Our target was a DUF2507 domain-containing protein from Ammoniphilus, possibly a single domain of it: MRQSFAVSSLFKERILLPPESVSNSSLGYLFFREKLLELVLGDSETHILYWVGKELGNSLDILVTEEIEDIFLQLDLGQVHITQQTANLVKYRISHHRFNLLPPSRLEKTCYLEAGFIAGAFEKVTSYYCAAHVTLQENKDQVDVLIEVAIDRAKNLAT

Our starting design was a 94-residue minibinder: QELKIDENDPDLKEIKKEAKSLRKKSKKLIKDAGLKSKKAKKKVEKIAKKMGDTGERYQILLLKYFRSQGSKKKPFDLLGGVLDYVQIQIALNN

In silico complex, binder last:
Amino acid sequence: MRQSFAVSSLFKERILLPPESVSNSSLGYLFFREKLLELVLGDSETHILYWVGKELGNSLDILVTEEIEDIFLQLDLGQVHITQQTANLVKYRISHHRFNLLPPSRLEKTCYLEAGFIAGAFEKVTSYYCAAHVTLQENKDQVDVLIEVAIDRAKNLAT
Amino acid sequence: QELKIDENDPDLKEIKKEAKSLRKKSKKLIKDAGLKSKKAKKKVEKIAKKMGDTGERYQILLLKYFRSQGSKKKPFDLLGGVLDYVQIQIALNN
Repeated sequence: MRQSFAVSSLFKERILLPPESVSNSSLGYLFFREKLLELVLGDSETHILYWVGKELGNSLDILVTEEIEDIFLQLDLGQVHITQQTANLVKYRISHHRFNLLPPSRLEKTCYLEAGFIAGAFEKVTSYYCAAHVTLQENKDQVDVLIEVAIDRAKNLAT
Repeated sequence: QELKIDENDPDLKEIKKEAKSLRKKSKKLIKDAGLKSKKAKKKVEKIAKKMGDTGERYQILLLKYFRSQGSKKKPFDLLGGVLDYVQIQIALNN
């Protein structure tokens, strides 16, 4: 007998796996990111996640942006890799095995939490206003999340 | 190194128009909510202003970035969530 048909019924067909084949932490992540946040936050889910993420990032006890890689590993938010860095822009590629378990449209929306978080961390470290944009890099076997951080060096937040 | 944008960019004009419209709608929404405390009303008004200003700045900065890369992309419409966020703040402070 399958142990948990009720759980598998919560997920879309392309991620319908037996519960015993998906770790509990992955099922909790999917429940939250695919279902719960959308139901609770409605059409403004992405907007609210970005704002909340930015508030969290602003509150971090962080000294250098290089700490973001370790923070993401500790929170199990993914492996972070810088793909481009200029005075006004940092591009991150983030990978996690769970990204393949979400519909791409859900992944793009829900990762605005991470985008806000990174932008907020950047503001804390740099004292400049920062904004972040999410795109997906879809390959046949995996989906990576691309987060582009723009830095507004024209105006310092402290002044 | 400062990002620049054509002041006549139609997407820039649309962002500023949306921001102005949302400031008006936010004020009306807060007024109509009938918050009992003057302190609570001021708090929600401050939060609403911050959301509108932040959303406008977000979209302008990303628009500047996209144009600097030769892109015609539009930034995520962060301003579009302002009214729903104001409603949440009204509920939390009522």

The site combined a helical surface of the target, bearing His47, Tyr50 and Trp51, with strands carrying Ala131, His133 and Ala150, and loops around Asn88, Tyr129 and Asp152. The binder met it with its N-terminal tail, its second and third helices, and the loop between them. All structures were computer models, and all effects on binding were predicted from them rather than measured.

We began with Leu78Phe, in the binder's loop, where leucine rested against the target's His47 and Tyr50. The prediction left the starting design as much the better binder. Phenylalanine kept Tyr50 but lost His47, suggesting that the rigid ring fitted this arrangement of the interface poorly.

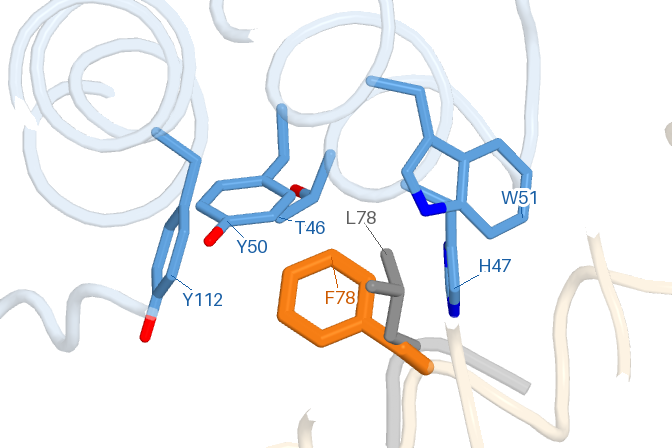
Leu78Phe near the target's His47, Tyr50 and Trp51, with the old side chain gray, the new one orange and target residues blue. These views use one predicted model apiece and draw its polar contacts as dashes; the text counts only contacts that most of the models share.

Next came Gly55Leu, at a position in the binder's second helix with no steady target contact. With it, predicted binding was greatly reduced. Leucine reached the target's Tyr50 and Trp51, but binder Tyr58 stopped packing on Ala132, and the backbone hydrogen bond from binder Gly81 to His47 disappeared. Glycine had probably left room for the surfaces to close.

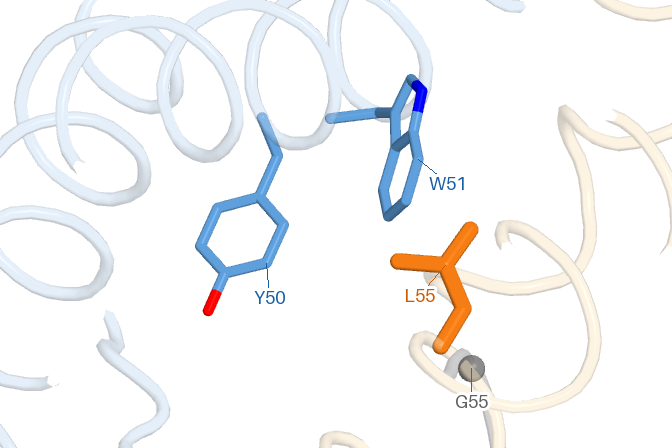
Gly55Leu beside the target's Tyr50 and Trp51.

Phe66His changed a ring in the same helix that lay against the target's His133. In the calculations, this variant badly underperformed the working design, which was still our starting sequence. Histidine only grazed His133, and binder Tyr58 shifted, exchanging its contacts with the target's Tyr50, Tyr129 and the Ala132 backbone for Trp51, Lys54 and Glu123. A smaller, more polar ring may have been too weak an anchor.

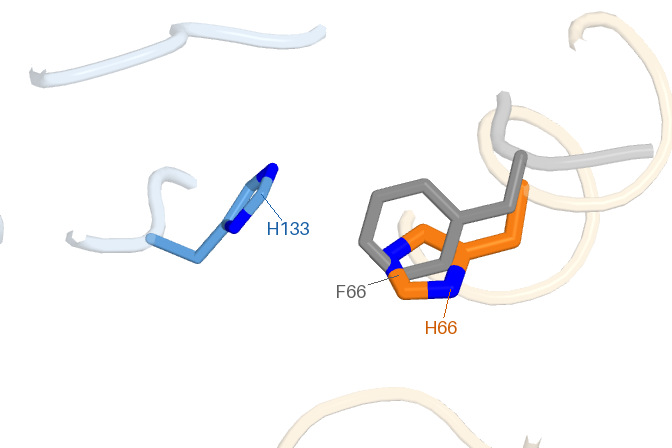
Phe66His beside the target's His133.

Phe66Ile put a branched aliphatic side chain in place of that same partner of His133. The binder bearing it was expected to engage the target far less tightly. No reliable binding pose emerged, so we had no contacts to read, but hydrophobicity alone seemed insufficient here.

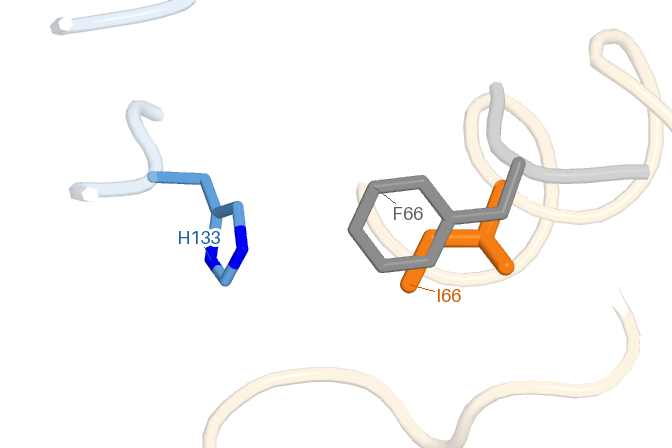
Phe66Ile with the target's His133.

Leu78Pro returned to the loop leucine touching the target's His47 and Tyr50. The working design was predicted to remain far ahead. Proline contacted Trp51 instead, and binder Gly81 lost its hydrogen bond to His47. Proline restricts the backbone, and it may have bent the loop away from its original fit.

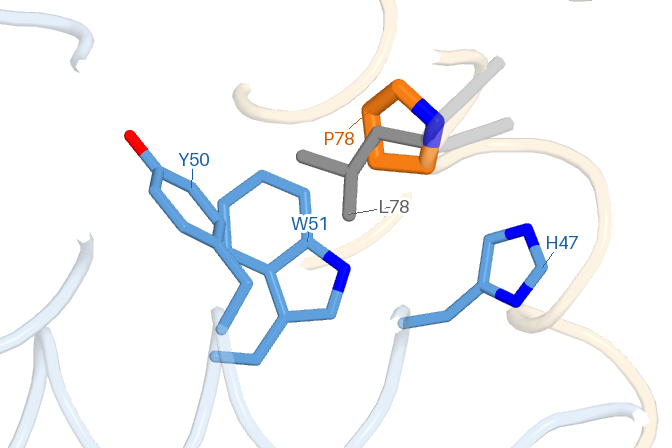
Leu78Pro among the target's His47, Tyr50 and Trp51.

Arg57Met replaced a second-helix arginine that packed on the target's Tyr129 and formed a salt bridge with Asp152. Modelled binding fell sharply. Methionine still touched Tyr129 and reached Lys155, but could not make the salt bridge. Binder Tyr58 and Leu61 also lost their contacts with Tyr129, and Gly81 its bond to His47. The charge pair had probably helped hold the helix in this pose.

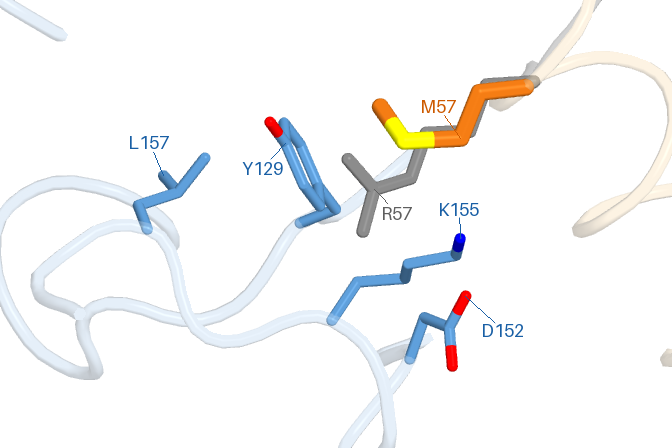
Arg57Met near the target's Tyr129, Asp152 and Lys155.

Lys50Glu reversed a charge in the binder's second helix, where lysine had no lasting contact with the target. The variant fell far short of the working design in the predictions. It gave no dependable pose, leaving the cause uncertain, although repulsion from acidic target residues such as Glu55 was a possibility.

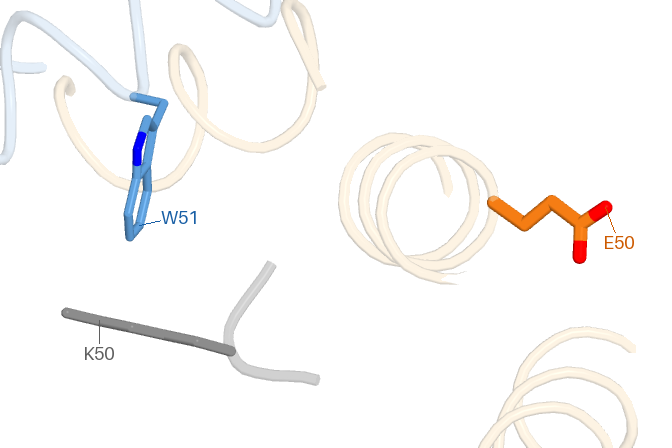
Lys50Glu near the target's Trp51, with the variant overlaid on the earlier design's pose.

Lys50Val made that same noncontacting position neutral. This binder was expected to hold the target about as tightly as the working design, and we kept lysine. Valine made no steady contact either. Apparently the positive charge was dispensable at this stage, while a negative one was poorly tolerated.

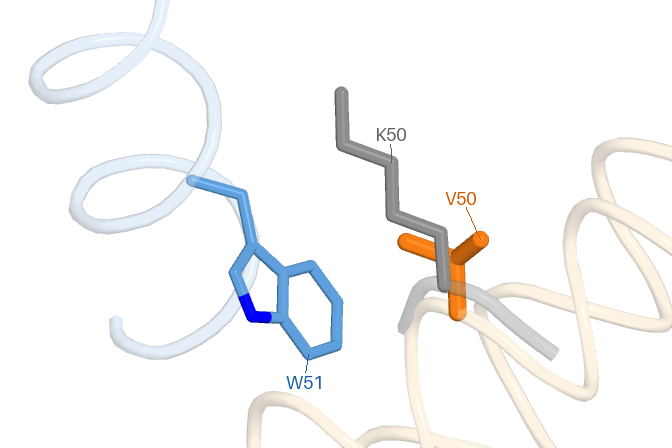
Lys50Val near the target's Trp51.

Leu3Phe enlarged a residue in the binder's tail that leaned on the target's Asn88. The prediction was that this variant would outperform the working design, and it took over that role. Phenylalanine touched the same Asn88, so no new partner explained the gain. Its broad face may simply have covered the spot better.

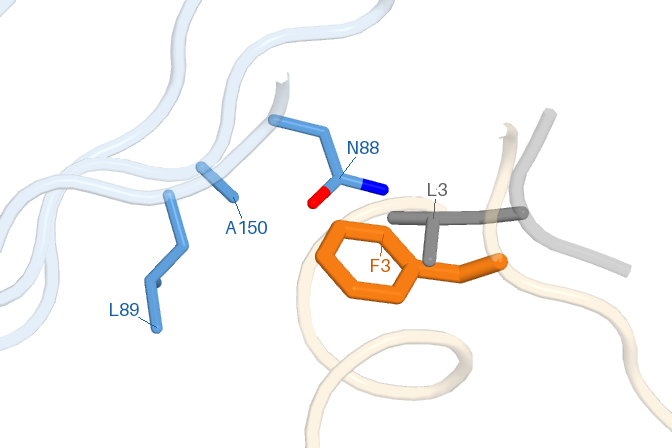
Leu3Phe near the target's Asn88, Leu89 and Ala150.

With Phe3 in place, we revisited Phe66Ile, again replacing the ring against the target's His133. Computed binding was much reduced. Isoleucine made no steady contact, and binder Leu78 and Tyr85 lost the packing they had on Trp51 in the working design. Together with the histidine variant, this suggested that the position needed a ring both large and nonpolar.

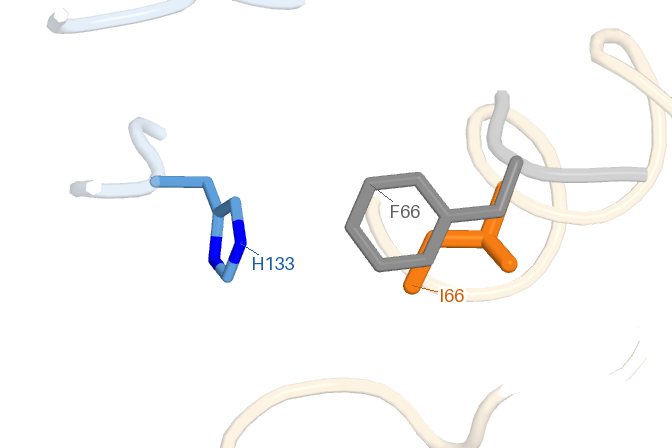
Phe66Ile in the Phe3 design, beside the target's His133.

Leu61Asn altered a second-helix leucine nestled against the target's Tyr129, Ala150 and Asp152. By prediction, it performed far below the working design. The model could not place this binder with confidence. A plausible reason was that a short polar amide could not replace leucine's nonpolar packing, and would be costly to bury.

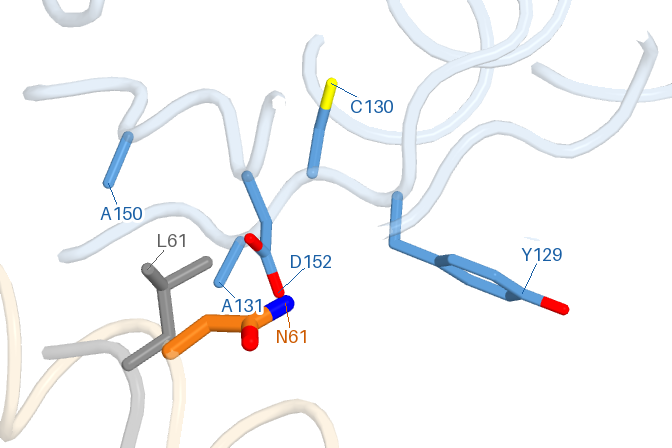
Leu61Asn among the target's Tyr129, Ala131, Ala150 and Asp152.

Tyr58Asp changed a well-connected residue of the same helix. Tyrosine packed on the target's Tyr50, Ala131 and Ala132, and hydrogen-bonded through its own backbone to Tyr129 and also to the backbone of Ala132. The binder bearing aspartate was predicted to engage the target more tightly, and it became the working design, now carrying Leu3Phe + Tyr58Asp.

Aspartate still packed on Tyr50 and Ala131, hydrogen-bonded to Tyr50 and formed a salt bridge with the target's Lys54, though it sat close to the like-charged Glu123. Its neighbors adjusted too. Binder Lys50 and Thr54 gained packing on Trp51, and Lys50 paired with the target's Glu55. Meanwhile, binder Thr54 and Leu61 lost their contacts with Tyr129, and Arg57 its salt bridge to Asp152. The smaller side chain seemed to let the binder settle toward the target's helix, where the new interactions presumably outweighed the losses.

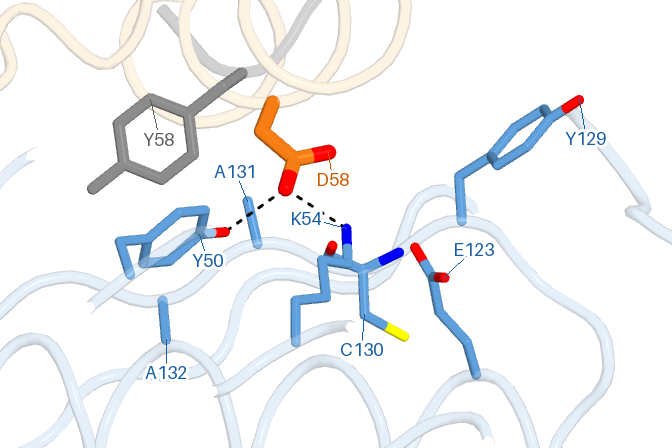
Tyr58Asp among the target's Tyr50, Lys54, Glu123 and Ala131.

Leu62Pro fell within the binder's second helix, where leucine covered the target's Ala131, Ala132 and His133. The working design was expected to stay the better binder by a wide margin. Proline retained only Ala131. Binder Lys50, Thr54 and Tyr65 lost packing on the target's Trp51, Lys54 and Glu148, respectively, and binder Glu2 came close to the like-charged Asp152. Lacking a backbone hydrogen-bond donor, proline probably distorted the helix as well as shortening the side chain.

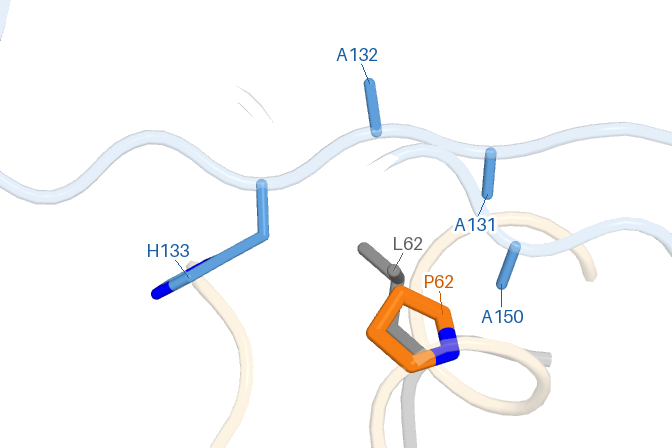
Leu62Pro against the target's Ala131, Ala132 and His133.

We then tried Leu78Phe in this working design, where the loop leucine touched only the target's Tyr50. Predicted binding was roughly maintained, and leucine stayed. Phenylalanine packed on Tyr50 and also reached Tyr112. The mutation that had been so costly earlier was now tolerated, perhaps because the interface had shifted and leucine no longer had a His47 contact to lose.

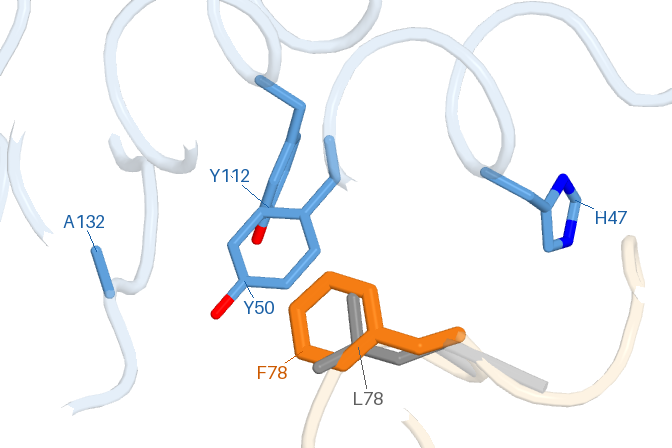
Leu78Phe in the Phe3 and Asp58 design, near the target's His47, Tyr50 and Tyr112.

Ser26Ala lay in the binder's first helix, where serine had no steady contact with the target. In the calculations it performed much like the working design, and it was not kept. Alanine made no steady contact either, and its preference for helices brought no evident benefit.

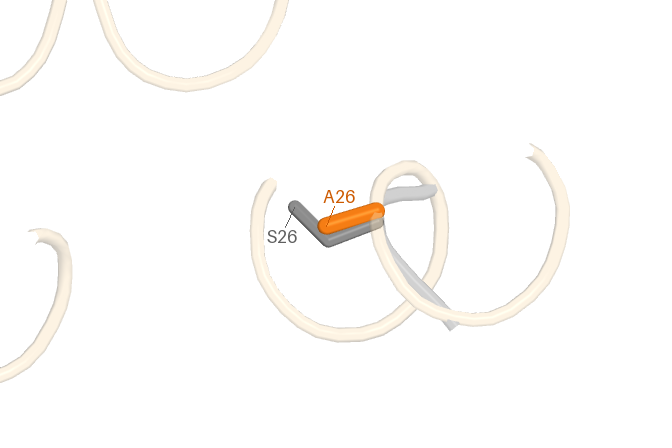
Ser26Ala, with no target residue close enough to draw.

Glu14Ala removed a charge from the first helix, again at a position without regular target contact. This binder was expected to bind about as tightly as the working design, which we retained. Alanine also stayed clear of the target, so the position probably mattered little for recognition.

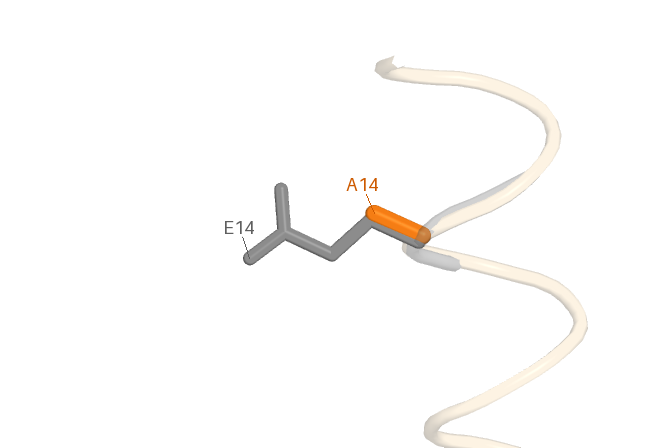
Glu14Ala, with no target residue within drawing range.

The best design overall carried Leu3Phe + Tyr58Asp: QEFKIDENDPDLKEIKKEAKSLRKKSKKLIKDAGLKSKKAKKKVEKIAKKMGDTGERDQILLLKYFRSQGSKKKPFDLLGGVLDYVQIQIALNN

It had a confidently modelled interface and was predicted to bind far better than the starting design.

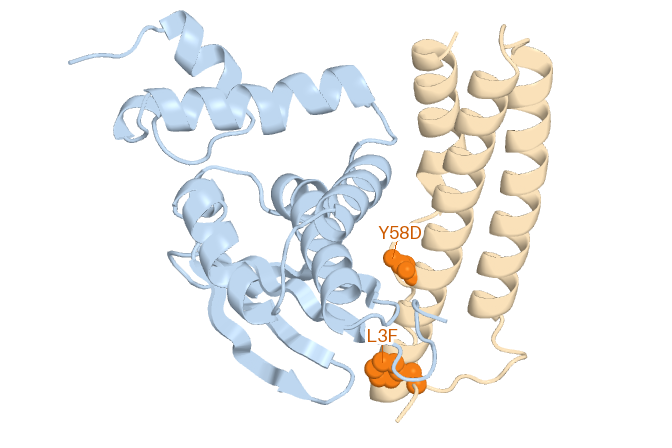
The final complex, with the target pale blue, the binder pale orange, and the mutated side chains Phe3 and Asp58 as orange spheres.

So what did this target want? The predictions favored an intact second helix laying nonpolar side chains across the target's strands: Leu61 on Ala131 and Ala150, Leu62 on Ala131 through His133, and Phe66 on His133. They preferred phenylalanine at binder position 3, which ended up against Asn88 and Ala150, and aspartate at 58, paired with the target's Tyr50 and Lys54. They also supported glycine at 55, leucine at 78, and arginine at 57, although that was tested only before its salt bridge was lost. Binder Lys50 ended up paired with the target's Glu55. Met51, Tyr65, Phe76, Asp77, Asp84 and Tyr85 supplied further binder contacts, but were never varied.

The predictions argued against bulk at binder position 55, a negative charge at 50, a polar amide at 61, histidine or isoleucine at 66, and proline at 62 or 78. Phenylalanine at 78 was neutral at best, depending on the surrounding interface, and the alanine mutations in the first helix offered no predicted gain.